Substitutions in a minibinder against a Mesorhizobium KTSC domain-containing protein

The target, a KTSC domain-containing protein from Mesorhizobium sp.: MPSTSVRKTASDPERKVLSVWFVASGKRYEFEEVPPETFAAFTAAFAKGRFFNEHIRNRFRYRQVAAGNDAG

The starting binder, 81 residues long: SNEDEMDRTRDLLHAAFDDVDEKYKPYVSEFLKKLEKAKTLQEFYNLMVNFYNMMRDKLSPSNAKTLKSIIIDFKKFIENQ

A model of the two together, with the target as the first chain:
């Protein structure tokens, strides 16, 4: 994992949902209405933390998903 | 909740500084440790503002801009409580 702040990402392009798991809090956030090209760009980004703050933060409605048992 | 927003903001700050210049990593690390200990929204906000004022001319334009943006958003959260 090249980023020390983002543990994992997952996308559902059909539903246009992006999930991001953060290292510091252990929490997952689901971002809505995210275009598939944004998923691809995020996956390809070298500096994922910077990409997140520049292109995801404040661009999409989101919800927090409870921390804990997201082991798999 | 207040704790949830502080957790989210810590996540955003870690992300903002993933690419910070190596010579400033110790300062960022100390700042993030202080944020871990912050108990109130006001304390959390004051820590961020103090760090920004100290580092704004040292951090990259990108790091400084993102930090400022995060502080502004946190202030808005406080104002809506």
């Amino acid at each position: 994992m090249p980023s020390t702040s983002v543990r994992k990402t997952a996308s559902d392009p059909e539903r246009k949902v992006l999930s991001v798991w953060f290292v510091a809090s252990g929490k997952r956030y689901e971002f809505e209405e995210v275009p598939p090209e944004t998923f691809a760009a995020f996956t390809a980004a070298f500096a994922k933390g910077r990409f997140f703050n520049e292109h995801i933060r404040n661009r999409f409605r989101y919800r927090q998903v409870a921390a804990g048992n997201d082991a798999g | 909740s207040n704790e949830d927003e502080m957790d989210r903001t810590r996540d955003l700050l870690h992300a903002a500084f993933d690419d910070v210049d190596e010579k400033y990593k110790p300062y960022v690390s100390e700042f993030l440790k202080k944020l871990e200990k912050a108990k109130t929204l006001q304390e959390f906000y004051n820590l961020m503002v103090n760090f920004y004022n100290m580092m704004r001319d040292k951090l990259s334009p990108s790091n400084a801009k993102t930090l400022k943006s995060i502080i502004i958003d946190f202030k808005k959260f406080i104002e809506n409580q």

The site combined aromatic strand residues of the target (F22, Y29, F31, Y62) and nearby K27 and Q64 with two loops (S3 to S5, V23 to S25) and a largely helical stretch from K48 to N58. Binder helix 1 lay across it, the next loop presented D18 and D19, and helix 4 met target N53, E54, R57 and N58.

All structures were computed rather than measured, so every effect on binding is a prediction. Each trial made substitutions in the template, meaning the best binder so far, and only those that improved on it were carried forward.

In trial 1, H14->Y with F44->L improved predicted binding. Tyrosine rested against target A24 as histidine had, while position 44, in binder helix 3, had no lasting target contact before or after. The contacts did not explain the gain, and neither substitution could be credited alone. Both entered the template.

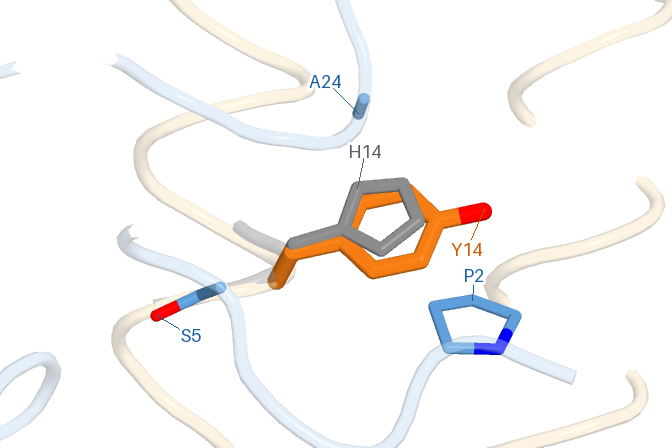
H14->Y beside target P2, S5 and A24, with the old side chain gray, the new one orange and target residues blue. In every panel, a dashed line is a polar contact in that particular model; only those that persist from model to model count as bonds in the text.

In trial 2, E3->D with A15->H left the modelled hold on the target far looser than the template's. No reliable bound arrangement emerged. Binder E3 had made no steady contact, but A15 had sat against target G49 and shared a backbone hydrogen bond with target R50. So close an approach probably left no room for a ring.

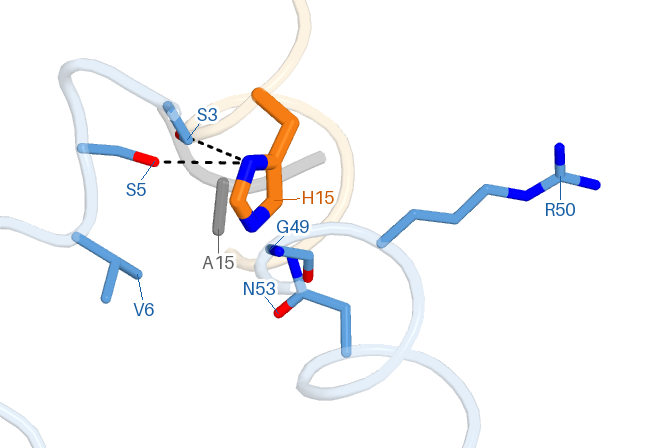
A15->H among target S5, V6, G49, R50 and N53.

Trial 3 brought D7->L, D11->Q and I70->V: predicted binding went down sharply. The binder could not be placed with confidence. Its D7 had formed a salt bridge with target K27, D11 had hydrogen-bonded to target S25, and I70 had only grazed the site. Losing the helix 1 carboxylates was a plausible cause.

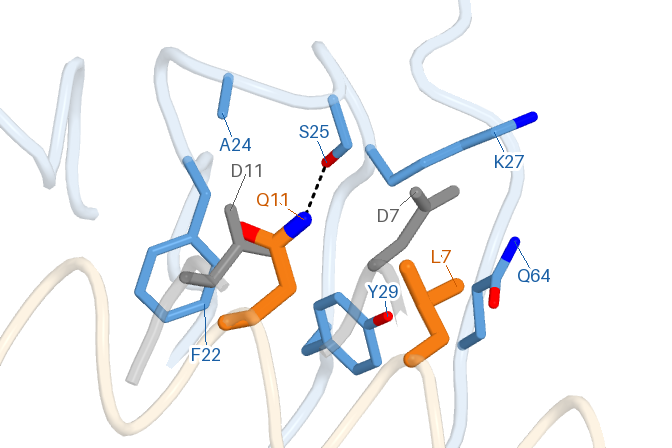
D11->Q and D7->L near target F22, S25, K27 and Y29.

The trial 4 mutant, D4->E with T66->Q, was classed as reducing predicted affinity. In helix 4, glutamine kept the contact with target N53, hydrogen-bonded to it and reached target R50. The longer acid at binder position 4, however, lost the salt bridge to target K27, which may have outweighed those additions.

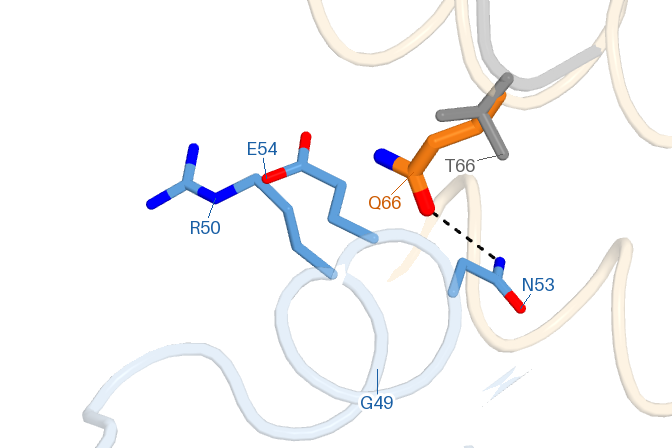
T66->Q beside target G49, R50, N53 and E54.

In trial 5, D4->V with R8->F pushed predicted binding essentially nowhere. Valine traded the salt bridge with target K27 for packing against target Q64. Phenylalanine gave up arginine's hydrogen bond to target Y62 but lay among target Y29, F31, F52 and Y62. Gains and losses may have cancelled, and the template stayed unchanged.

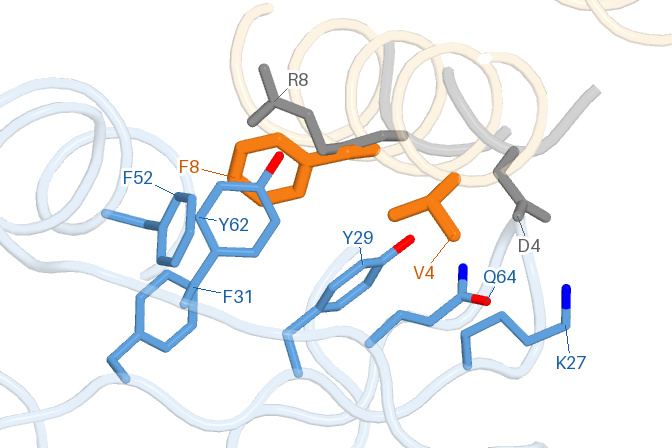
R8->F and D4->V with target K27, Y29, F31, F52, Y62 and Q64.

With R8->F alone swapped in for trial 6, the design ended up a stronger predicted binder. The ring kept arginine's packing against target Y29 and Y62 without the hydrogen bond, and binder D18 gained a hydrogen bond to target T4. The aromatic patch apparently preferred a flat, nonpolar partner to a flexible, charged one. F8 joined the template.

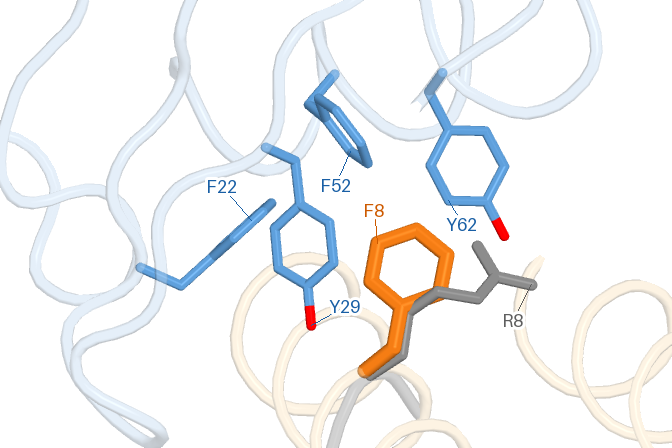
R8->F among target F22, Y29, F52 and Y62.

In trial 7, F8->M, Y14->H and D18->E greatly weakened predicted binding. Methionine still touched target Y29 and Y62, and histidine still met target A24. Glutamate kept hydrogen bonds to target S5 and G49 but lost those to S3 and T4. A poorer fit at that loop, the loss of the binder's F8 ring, or both could have been responsible.

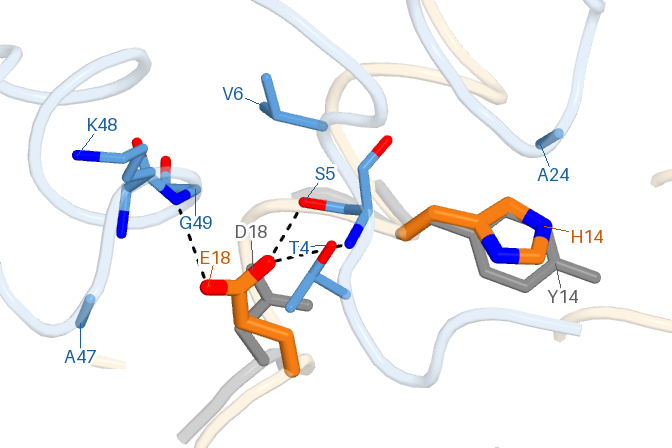
D18->E and Y14->H near target T4, S5, A24 and G49.

In trial 8, F8->I, D18->Q and S62->E left the computed grip much looser. Isoleucine reached more of the aromatic patch and binder E62 paired with target R50, but Q18 hydrogen-bonded only to target S3. The binder also shifted, breaking the salt bridge from its D4 to target K27 and the backbone bond from its L12 to target N53. The new contacts seemingly could not replace the old.

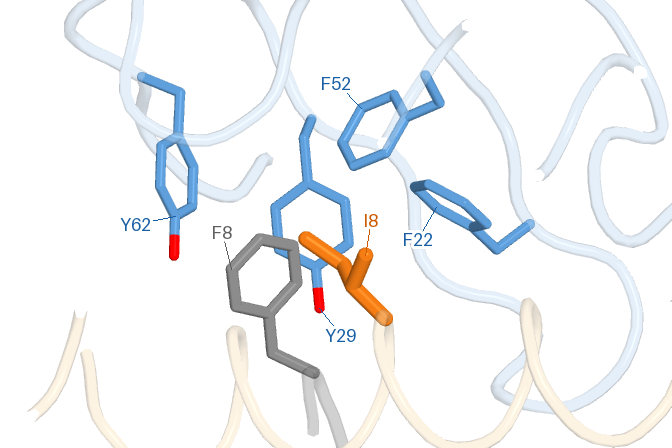
F8->I among target F22, Y29, F52 and Y62.

Trial 9 isolated D18->E: predicted binding stayed about level, and the template kept aspartate. Glutamate held hydrogen bonds to target S3 and S5 while giving up those to T4 and G49. A longer acid thus seemed tolerable here, suggesting that the drop in trial 7 involved the other substitutions or their combination with this one.

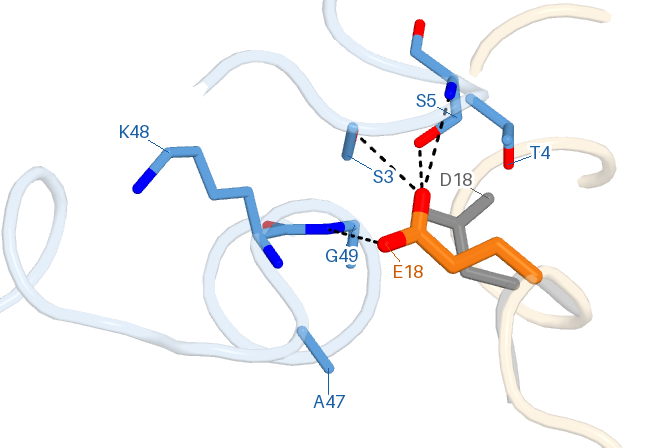
D18->E beside target S3, T4, S5 and G49.

The trial 10 mutant, carrying D4->V, L13->T and Y14->H, was classed as enhancing predicted affinity. Valine again exchanged the salt bridge with target K27 for contact with Q64, and position 13 stayed off the interface. The restored histidine touched target S5 and V23 as well as A24. Binder D7 gained a hydrogen bond to target Q64, while F8 reached target F31 and bonded through its backbone to target Y29. Helix 1 may have seated better, though no single substitution could claim that. All three passed into the template.

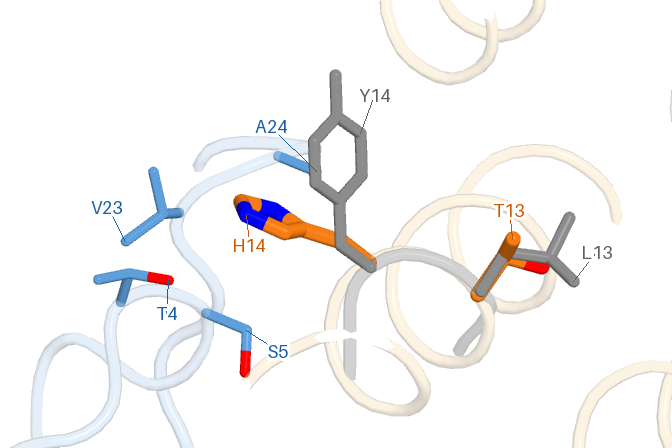
Y14->H and L13->T with target T4, S5, V23 and A24.

In trial 11, D7->L, F8->M and A15->V pushed predicted binding steeply downward. Leucine could not keep aspartate's polar links to target K27 and Q64, and methionine lost target F52 while gaining F22. Valine touched more of the target than alanine had, yet binder D11 came away from target Y29, perhaps because the added bulk displaced the helix.

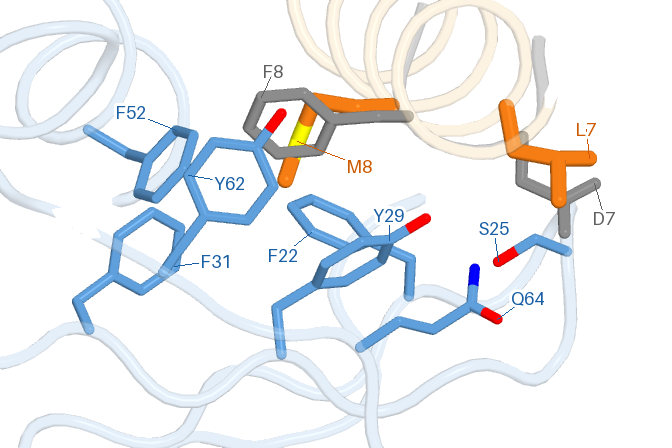
F8->M and D7->L near target S25, Y29, F31, F52, Y62 and Q64.

With D7->K and F8->Y swapped in for trial 12, the design became a far weaker predicted binder. Lysine put a positive charge next to target K27, turning an attraction into a likely repulsion. Tyrosine stayed against target Y29 and Y62 but lost F31 and F52, so its hydroxyl may also have suited the patch poorly.

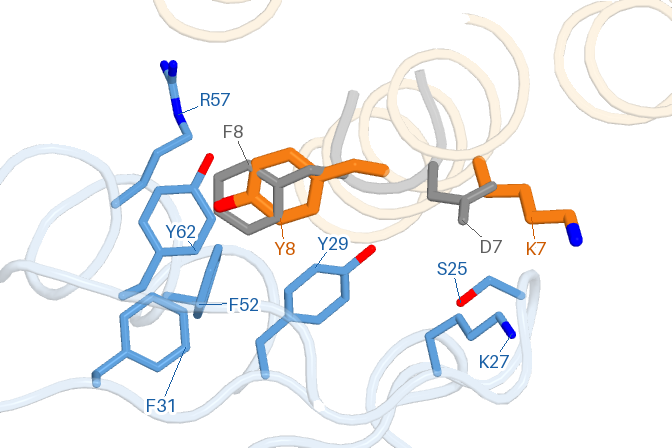
F8->Y and D7->K with target K27, Y29, F31, F52 and Y62.

In trial 13, E5->D with A15->Y severely weakened modelled binding. Binder position 5 only brushed the target with either acid. Where alanine had met just target G49, tyrosine also pressed on V6, F22, K48 and F52. The binder moved, and its V4 and D7 lost their contacts with target Q64, as though the ring could fit only by dislodging the helix.

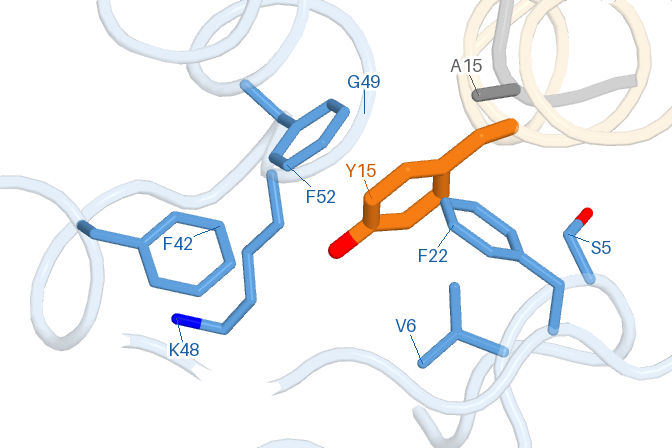
A15->Y among target V6, F22, K48, G49 and F52.

In trial 14, D7->N with D11->N left the predicted hold far looser. Binder N7 lost the salt bridge to target K27 and the hydrogen bond to Q64. Binder N11 still bonded to target S25 and Y29, but no longer to the S25 backbone. Because asparagine is close to aspartate in size, the result pointed to a need for the carboxylate at one or both positions.

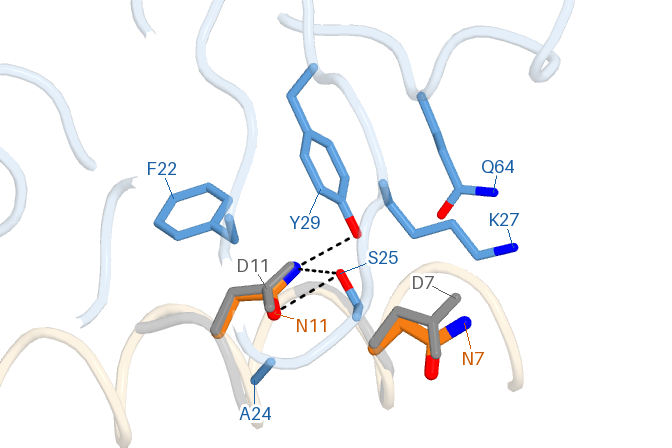
D11->N and D7->N beside target S25, K27, Y29 and Q64.

Trial 15 brought V4->Q, L12->E and D19->W: predicted binding fell a long way. The model gave no trustworthy complex. Binder V4 had touched target Q64, L12 had lain against target F52 and R57, and D19 had paired with target R50. Burying a charge in leucine's place and removing that salt bridge were both plausible costs.

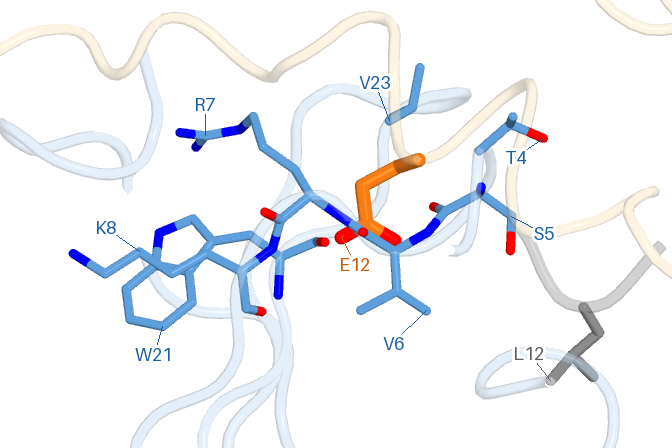
L12->E, with the variant overlaid on the template's pose, and target T4, S5, V6, W21 and V23.

The trial 16 mutant, A15->Y with D18->Q, was classed as strongly reducing predicted affinity. Tyrosine spread from target G49 onto S5, V6 and K48, while glutamine only skimmed the S3 to S5 loop that aspartate had hydrogen-bonded to. Binder D11 also lost its bond to the backbone of target S25. Crowding at position 15 was again a likely factor, though inseparable from the lost charge.

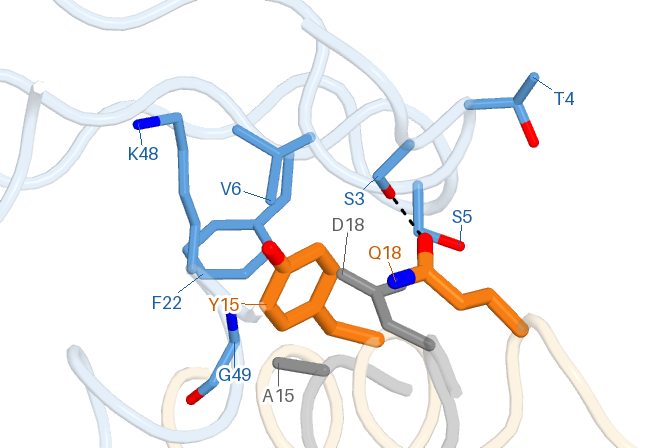
D18->Q and A15->Y near target S3, T4, S5, V6, K48 and G49.

In trial 17, S62->I moved predicted binding neither up nor down to speak of. This helix 4 residue replaced a hydrogen bond to target R50 with packing against it. Arginine offers both a polar tip and a nonpolar stem, which may be why either served. The template kept serine.

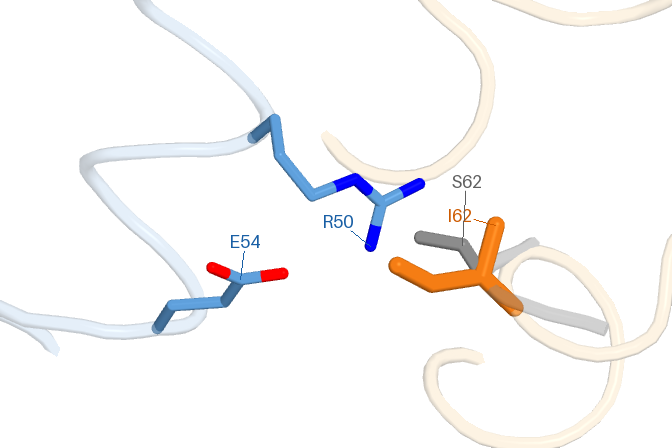
S62->I beside target R50 and E54.

With D11->M and I70->N swapped in for trial 18, the design came out a much weaker predicted binder. Its placement on the target became uncertain. Methionine could not reproduce the hydrogen bonds from binder D11 to target S25 and Y29. Binder I70 had made only glancing contact with target N53 and R57, but its replacement could also have contributed.

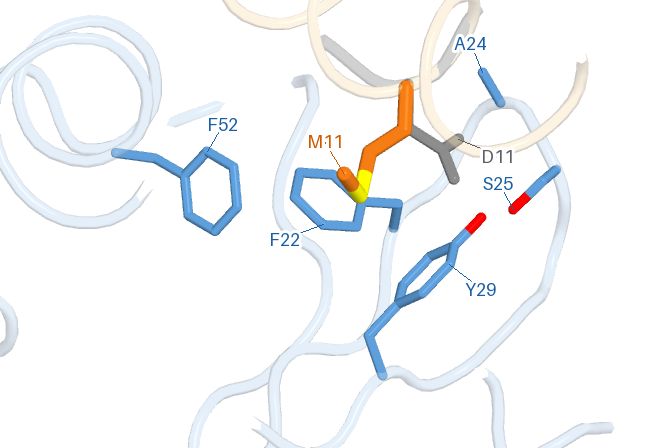
D11->M, with the variant overlaid on the template's pose, and target F22, A24, S25, Y29 and F52.

In trial 19, I70->Q greatly weakened predicted binding. Like isoleucine, glutamine hardly met target N53 and R57, so the local contacts did not explain the drop. Farther off, binder D11 lost packing against target S25, and H14 against target S5 and V23. Isoleucine may have supported the binder's own fold, keeping helix 1 in position.

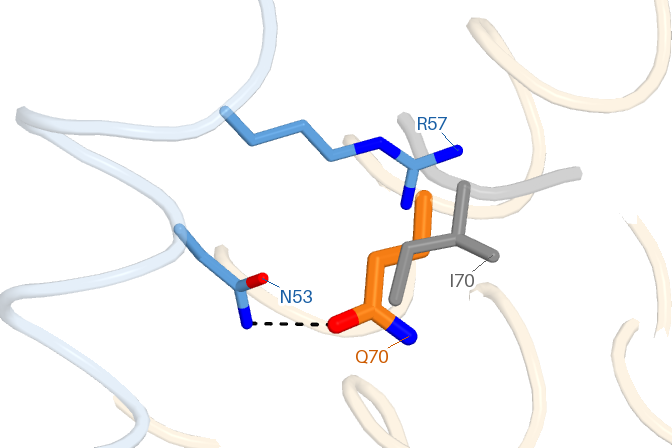
I70->Q beside target N53 and R57.

The best design overall was the template from trial 10: SNEVEMDFTRDLTHAAFDDVDEKYKPYVSEFLKKLEKAKTLQELYNLMVNFYNMMRDKLSPSNAKTLKSIIIDFKKFIENQ

It differed from the start by D4->V, R8->F, L13->T and F44->L, position 14 having returned to histidine. Its predicted binding was far better than the starting binder's, and its interface was modelled with confidence. Only R8->F had been shown to help on its own.

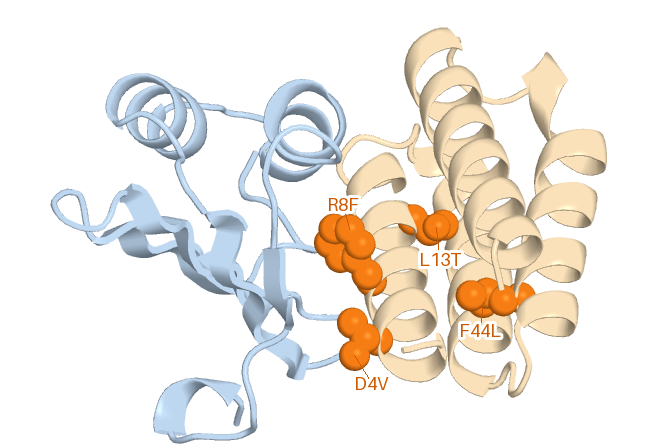
The whole final complex, with the target pale blue, the binder pale orange and side chains that differ from the start as orange spheres.

The predictions favored an interface carried by binder helix 1 and the loop after it. Phenylalanine suited position 8, against target Y29, F31, F52 and Y62. Aspartate suited position 7, facing target K27 and Q64, and position 11, facing target S25 and Y29. The favored designs also kept leucine at 12 against target F52, a small alanine at 15 against target G49, and an acid at 18 for the target's S3 to S5 loop. Binder V4 and H14 added packing, D19 and D73 paired with target R50 and R57 respectively, and position 62 accepted serine or isoleucine.

The predictions disfavored designs with neutral or positive replacements for the acids at binder positions 7, 11 and 18, bulk at 15, charge at 12, or methionine, isoleucine or tyrosine at 8, although all of that evidence came from combined substitutions. They also favored keeping isoleucine at binder position 70, where a polar replacement alone was costly despite scarcely touching the target.